# Minibinder mutations against an arrestin-like domain

The target, an arrestin-like N-terminal domain-containing protein from the TACK group, posed a twofold chemical problem. A β-strand offered backbone groups for hydrogen bonding, while a neighbouring proline-rich loop presented largely nonpolar surface. A 64-residue minibinder had to accommodate both.

Target: MGLRIDVRITNVSGERLWDYDKPLPSRASLSIDINIMEPTRTQGGMEAPFMFMISYSPPLAHISVKGRVVVTGTNEEVEGMVQEHKRSRQPPAPLLQAVSTACLAEAIVLCRSLNVPPPIPPLTPPPSQPERSQEGGPLSYTR

Starting binder: NHIRLSGVIFQAFKHGGKWVYIFILGFKDPPNLVRILQFIFDRPPTEEELREIEELRKKLEALQ

Predicted starting complex, target first:
Amino acid sequence: MGLRIDVRITNVSGERLWDYDKPLPSRASLSIDINIMEPTRTQGGMEAPFMFMISYSPPLAHISVKGRVVVTGTNEEVEGMVQEHKRSRQPPAPLLQAVSTACLAEAIVLCRSLNVPPPIPPLTPPPSQPERSQEGGPLSYTR
Amino acid sequence: NHIRLSGVIFQAFKHGGKWVYIFILGFKDPPNLVRILQFIFDRPPTEEELREIEELRKKLEALQ
């Protein structure tokens, strides 16, 4: 009835860059870069390579997760996804969500092993159109 | 679509009992790149830090 999406991770890598003899900085930023490349048709569906990377400023660590996302479904469903990806030059939302979920789980484990602050999954995935999701209470702390 | 800002969420929450996060939703950059920024503090951010992040949010929204 719908597309089936399978995230197949082939490489997980992490390196701590911050000296253990130095205290962690009081503030940092991290960037999560997700690249889902142009898909290729396969028997029964399609697949696309992906790369998921985290880097910090200042440089605490570098983390990467690589693999392929595999989609199965009807020819119409799969072709529609391929054409939308080519037209928009953006990965389809279901693929982005699946890859992000799988890769964040791995990244969090690596961050714990490397003793650096982990990424946090967003409470709301980015929409294809802008939304104001902070209307209810900007800058509130959760305990 | 070369760069489309998806959205900006200003949320601060504690994770692991130590870190405070403020996060800006990802933005897309050709080809096929999605980037998500998170700002991490071991104490509440200062007013200046919040202004800096808010200015980045406005800049990113203006690109939509």

All structures and binding changes came from computational prediction, not measurement.

Initially, the binder's third strand paired with target residues Ala28 to Ile34, and its first two strands met the loop around target Ile120. Each mutant was built from and compared with the reference, the best design up to that point, and was carried forward only where stated. Residues below belong to the binder unless labelled as the target's.

## 1. Positions 14, 23 and 36

The binder with Lys14 to Ser, Phe23 to Trp and Ile36 to Ser was a weaker predicted hit than the reference. Position 14 stayed off the interface, Trp23 still met target Pro122, and Ser36 retained backbone pairing with target Ile32. However, the binder moved and Gln38 lost side-chain contact with target Ile120. Serine's poorer strand propensity may have contributed.

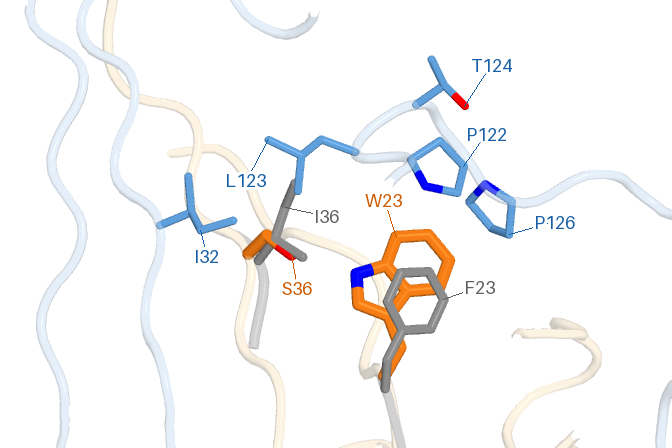
Ile36 to Ser and Phe23 to Trp near target Ile32 and Pro122, with old side chains gray, new ones orange and target residues blue. Throughout, dashed lines are the polar contacts of just the one model drawn; the discussion ignores those that don't recur across predictions.

## 2. Position 8

Val8 to Ala gave a binder predicted to hold about as tightly as the reference. Neither side chain engaged the target. Repositioning brought Ile36 against target Ile32 but broke the hydrogen bond from Lys28 to target Gln90, among other exchanges that apparently balanced out.

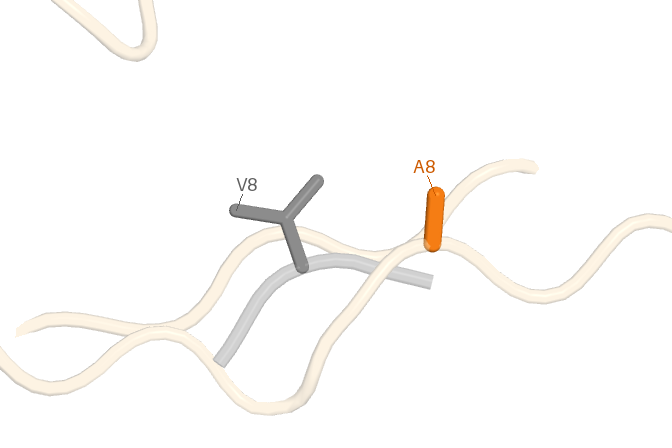
Val8 to Ala, with the old binder overlaid on the new pose and no target residue close enough to draw.

## 3. Positions 15, 35 and 42

His15 to Met, Arg35 to Met and Asp42 to His resulted in much poorer predicted binding. The complex could not be modelled reliably. Methionine could not reproduce Arg35's salt bridge to target Asp33, and Asp42 had paired with target Ser26, but the cause remained unresolved.

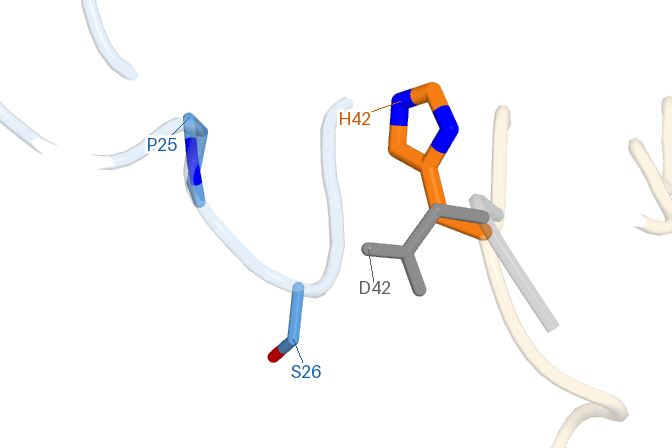
Asp42 to His beside target Pro25 and Ser26.

## 4. Positions 6, 22 and 42

With Ser6 to Asp, Ile22 to Asp and Asp42 to Leu, the binder likely ranked far below the reference. Again, no dependable binding arrangement emerged. Ser6 had only grazed the target, and Ile22 had made no lasting contact. Charging the hydrophobic second strand may have disturbed the fold, although replacing Asp42 was also a plausible cause.

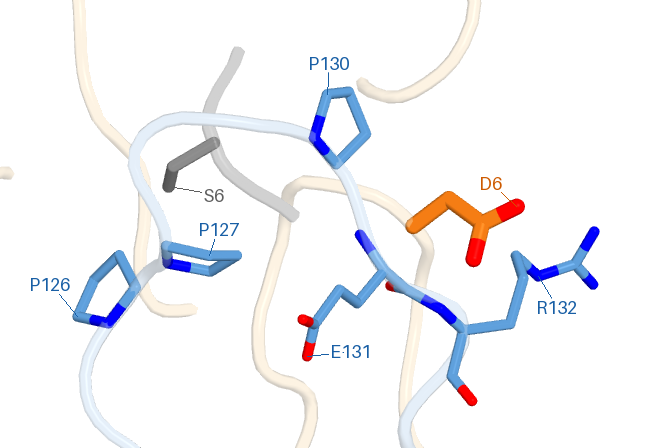
Ser6 to Asp, overlaid on the earlier pose, near target Pro126, Pro127 and Glu131.

## 5. Positions 5, 12 and 38

Engineered into the reference, Leu5 to Asp, Ala12 to Met and Gln38 to Glu greatly tightened predicted binding. Asp5 and Met12 made no persistent target contacts. Glu38, similar in shape to glutamine, preserved the backbone pairing with target Leu30 and the hydrogen bond to target Ile120's backbone.

The binder settled differently against the proline-rich loop. Gln11 hydrogen-bonded to the backbone of target Leu123, Phe13 met that leucine, and Val20 reached target Ile120, while Trp19 and Tyr21 gave up contacts. This rearrangement plausibly explained the gain, though no single mutation could be credited. The mutant became the reference.

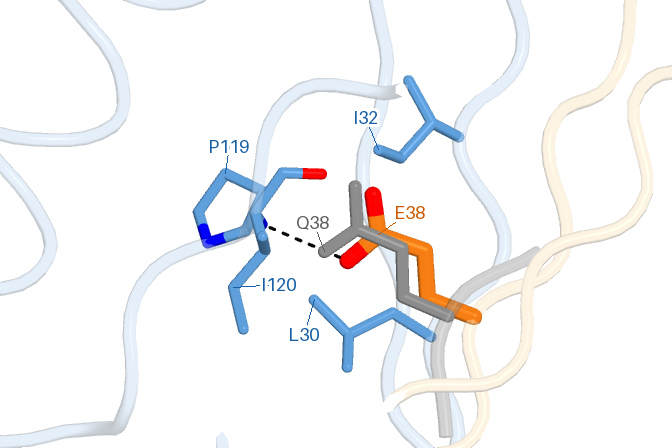
Gln38 to Glu among target Leu30, Ile32, Pro119 and Ile120.

## 6. Positions 4, 25 and 40

The binder carrying Arg4 to Lys, Leu25 to Ala and Ile40 to Val was a weaker hit in the prediction. Positions 4 and 25 had offered little contact. The shorter Val40 still touched target Ile120 but lost target Leu30 and its backbone bond to target Ala28. Asp42 also separated from target Ser26, suggesting that this end of the strand pairing had frayed.

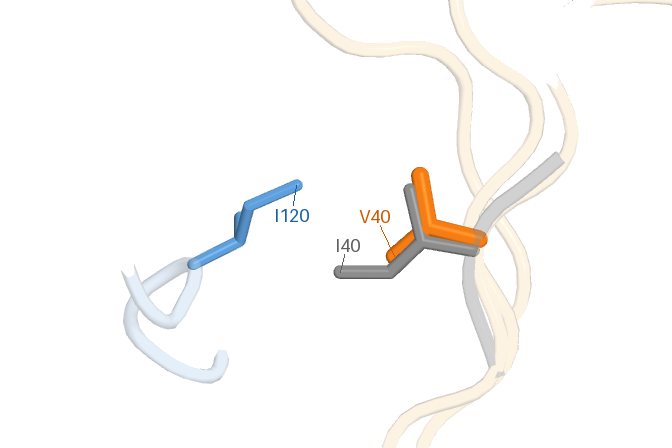
Ile40 to Val near target Ile120, with the old binder overlaid on the new pose.

## 7. Positions 11, 13 and 27

Gln11 to Met, Phe13 to Trp and Phe27 to Trp produced a far looser predicted binder. None of the new residues held the target, so the contacts of Gln11 and Phe13 with its proline-rich loop disappeared. Methionine lacked glutamine's hydrogen-bonding amide, and tryptophan may have fitted poorly at position 13.

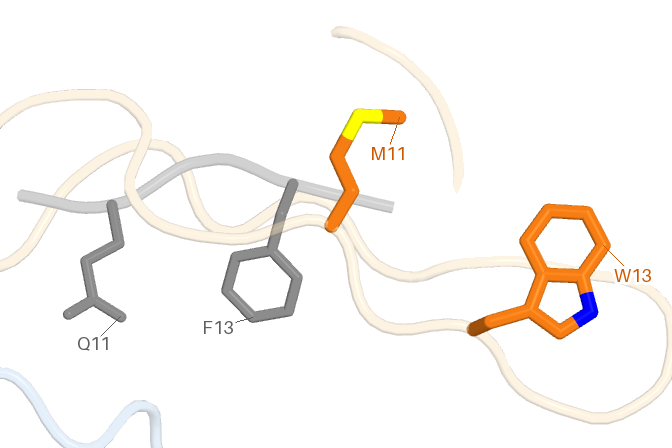
Phe13 to Trp and Gln11 to Met, with the old binder overlaid on the new pose and no target residue close enough to draw.

## 8. Position 33

The net result of Leu33 to Ile was poorer predicted binding. The side chain switched from target Asp33 to target Asn35, and neighbouring Asn32 lost its backbone bond to target Arg89. Since the two side chains are isomers, branching nearer the backbone probably mattered more than hydrophobicity.

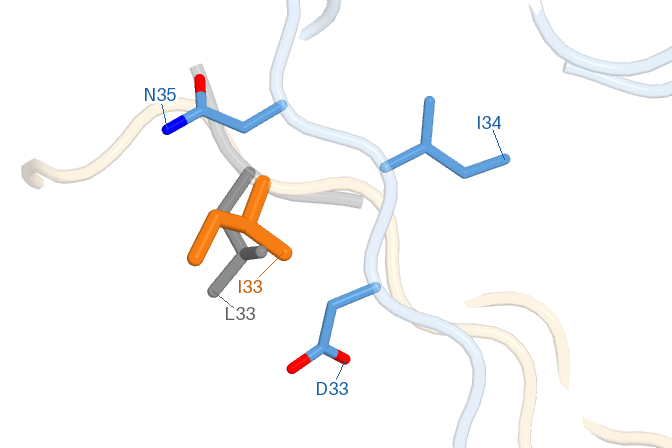
Leu33 to Ile opposite target Asp33, Ile34 and Asn35.

## 9. Position 42

With Asp42 to Met, the binder was expected to rank well below the reference. Backbone pairing with target Ser26 survived, but the binder shifted, weakening the hold of Gln11, Phe13 and His15 on the proline-rich loop. Local contacts did not explain this, although aspartate may have stabilized the binder's own loop.

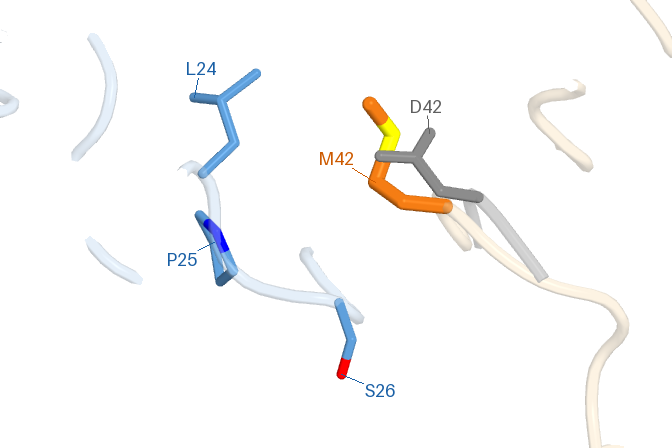
Asp42 to Met beside target Leu24, Pro25 and Ser26.

## 10. Position 13

Introducing Phe13 to Tyr sharply loosened predicted binding. The ring kept target Ile120 but lost target Leu123, and Val20 and Ile40 both left target Ile120 as the binder moved. The added hydroxyl apparently suited this nonpolar patch poorly.

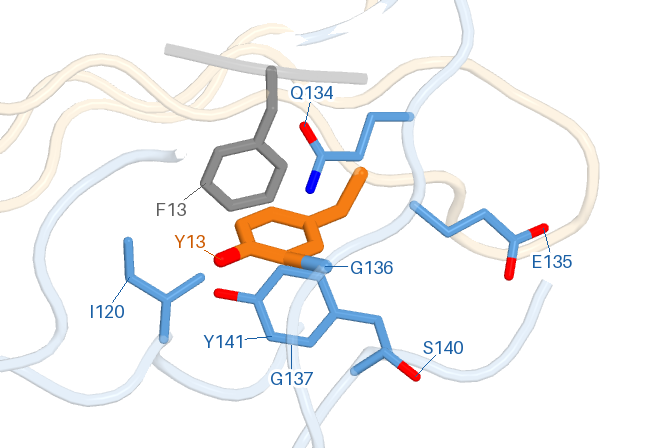
Phe13 to Tyr near target Ile120 and Tyr141, with the old binder overlaid on the new pose.

## 11. Positions 22, 33 and 36

The binder with Ile22 to Ala, Leu33 to Ile and Ile36 to Val was a much weaker predicted hit. Both shortened side chains lost target Pro122, although Val36 stayed paired with target Ile32. Ile33 behaved as in mutant 8, so uncovering the proline ring probably added to that penalty.

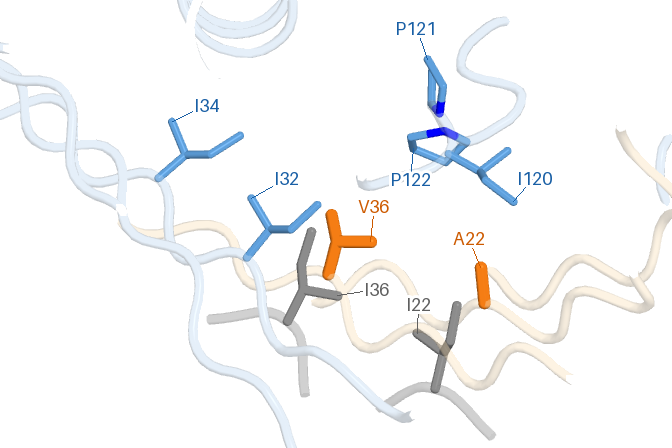
Ile36 to Val and Ile22 to Ala near target Ile32 and Pro122.

## 12. Positions 11, 33 and 35

Gln11 to Asn, Leu33 to Pro and Arg35 to Lys yielded a binder modelled as far looser than the reference. Lys35 maintained the salt bridge to target Asp33. Asn11, one methylene shorter, no longer bonded to target Leu123. Pro33, lacking a backbone NH, may have distorted the strand, as Asn32 lost its pairing with target Ile36.

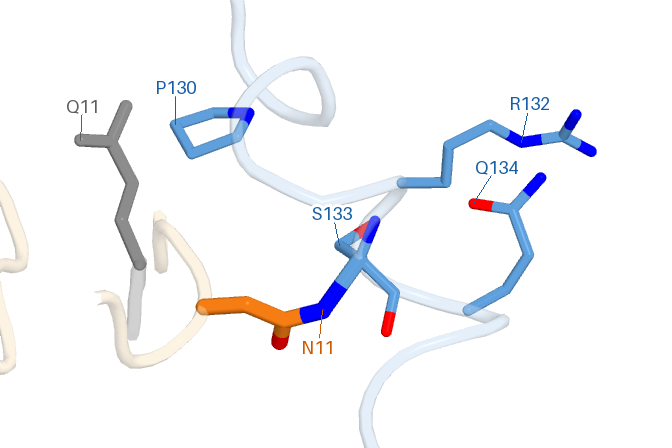
Gln11 to Asn near target Arg132 and Ser133, with the old binder overlaid on the new pose.

## 13. Positions 33, 40 and 42

Leu33 to Val, Ile40 to Val and Asp42 to Ser led to much poorer computed binding. Val33 moved from target Asp33 to target Asn35, as isoleucine had. Val40 kept target Leu30 but lost target Ile120, while Ser42 added a hydrogen bond to target Ser26. Intact backbone pairing at positions 40 and 42 was evidently insufficient.

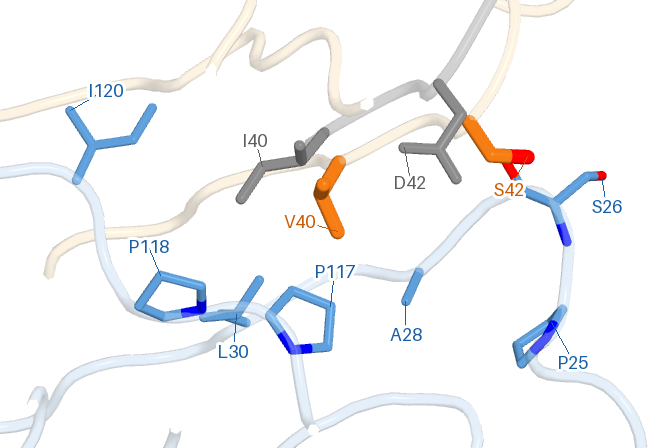
Ile40 to Val and Asp42 to Ser near target Ser26, Ala28, Leu30 and Ile120.

## 14. Position 34

With Val34 to Trp, the binder likely fell far below the reference. Tryptophan retained the backbone bond to target Ile34 and contact with target Leu96 but lost target Pro91. Its bulk probably displaced the binder, since Ile40 left both target Leu30 and target Ile120.

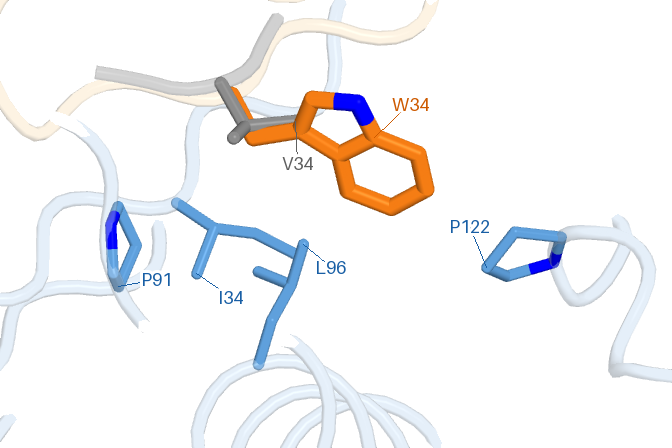
Val34 to Trp among target Ile34, Pro91 and Leu96.

## 15. Position 4

In the reference, Arg4 to His roughly preserved predicted binding. Histidine rested against target Gln90, which arginine had only brushed. This peripheral contact brought no clear benefit.

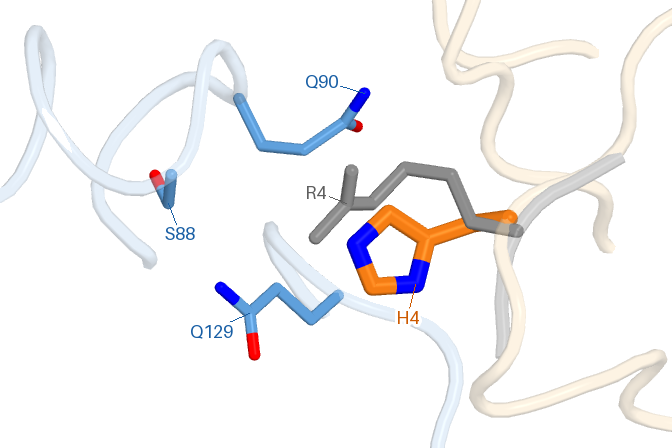
Arg4 to His near target Ser88 and Gln90, with the old binder overlaid on the new pose.

## 16. Positions 20, 34 and 37

The binder bearing Val20 to Ile, Val34 to Thr and Leu37 to Phe was predicted to be a weaker hit. Ile20 and Phe37 kept their respective partners, target Ile120 and target Ser31. Thr34 lost target Pro91, and Ile40 lost target Leu30. A hydroxyl in valine's nonpolar niche may have outweighed new contacts farther along the proline-rich loop.

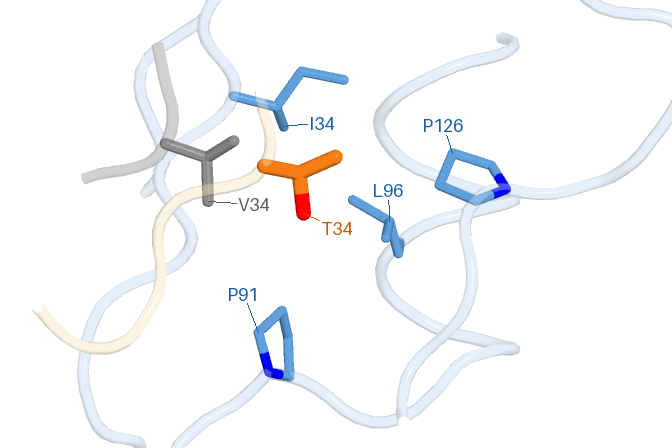
Val34 to Thr among target Ile34, Pro91 and Leu96.

## 17. Position 26

Gly26 to Arg gave a tighter predicted binder than the reference. Arginine only skimmed target Gln90 and target Leu96, and Asn32 lost its backbone bond to target Arg89, so contacts did not account for the gain. Replacing flexible glycine may have stiffened the second strand. This mutant became the reference.

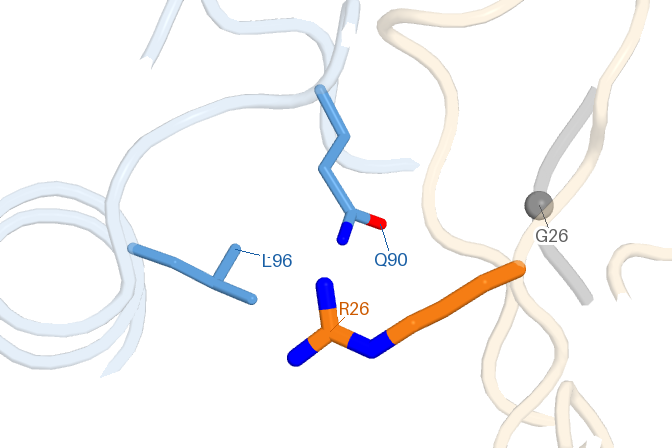
Gly26 to Arg near target Gln90 and Leu96.

## Final design and site preferences

Mutant 17 was best overall and was predicted to bind far better than the starting design, with a confidently modelled interface. It carried Leu5 to Asp, Ala12 to Met, Gly26 to Arg and Gln38 to Glu.

Final binder: NHIRDSGVIFQMFKHGGKWVYIFILRFKDPPNLVRILEFIFDRPPTEEELREIEELRKKLEALQ

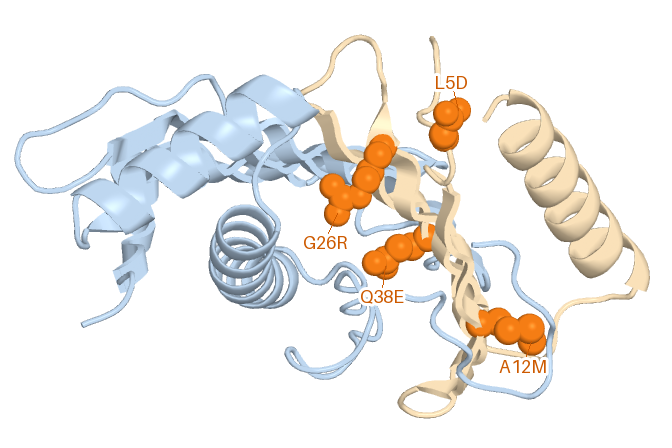
The final complex, with the target pale blue, the binder pale orange and side chains differing from the start as orange spheres.

The predictions favored a binder strand paired with the target through positions 34, 36, 38, 40 and 42, supported by closely fitting side chains. Single mutations argued for leucine at 33, compact nonpolar valine at 34, aspartate at 42, phenylalanine at 13 and arginine over glycine at 26.

Combined mutations suggested, less firmly, full-length isoleucines at 22, 36 and 40 to cover target Pro122, Leu30 and Ile120. The best design also used Gln11 and Glu38 to hydrogen-bond to the target loop's backbone, and Arg35 to pair with target Asp33. Positions 4 and 8 tolerated the changes tried. The predictions disfavored extra bulk or polarity at 13 and 34, β-branching at 33, shortened hydrophobic contacts and replacement of Asp42.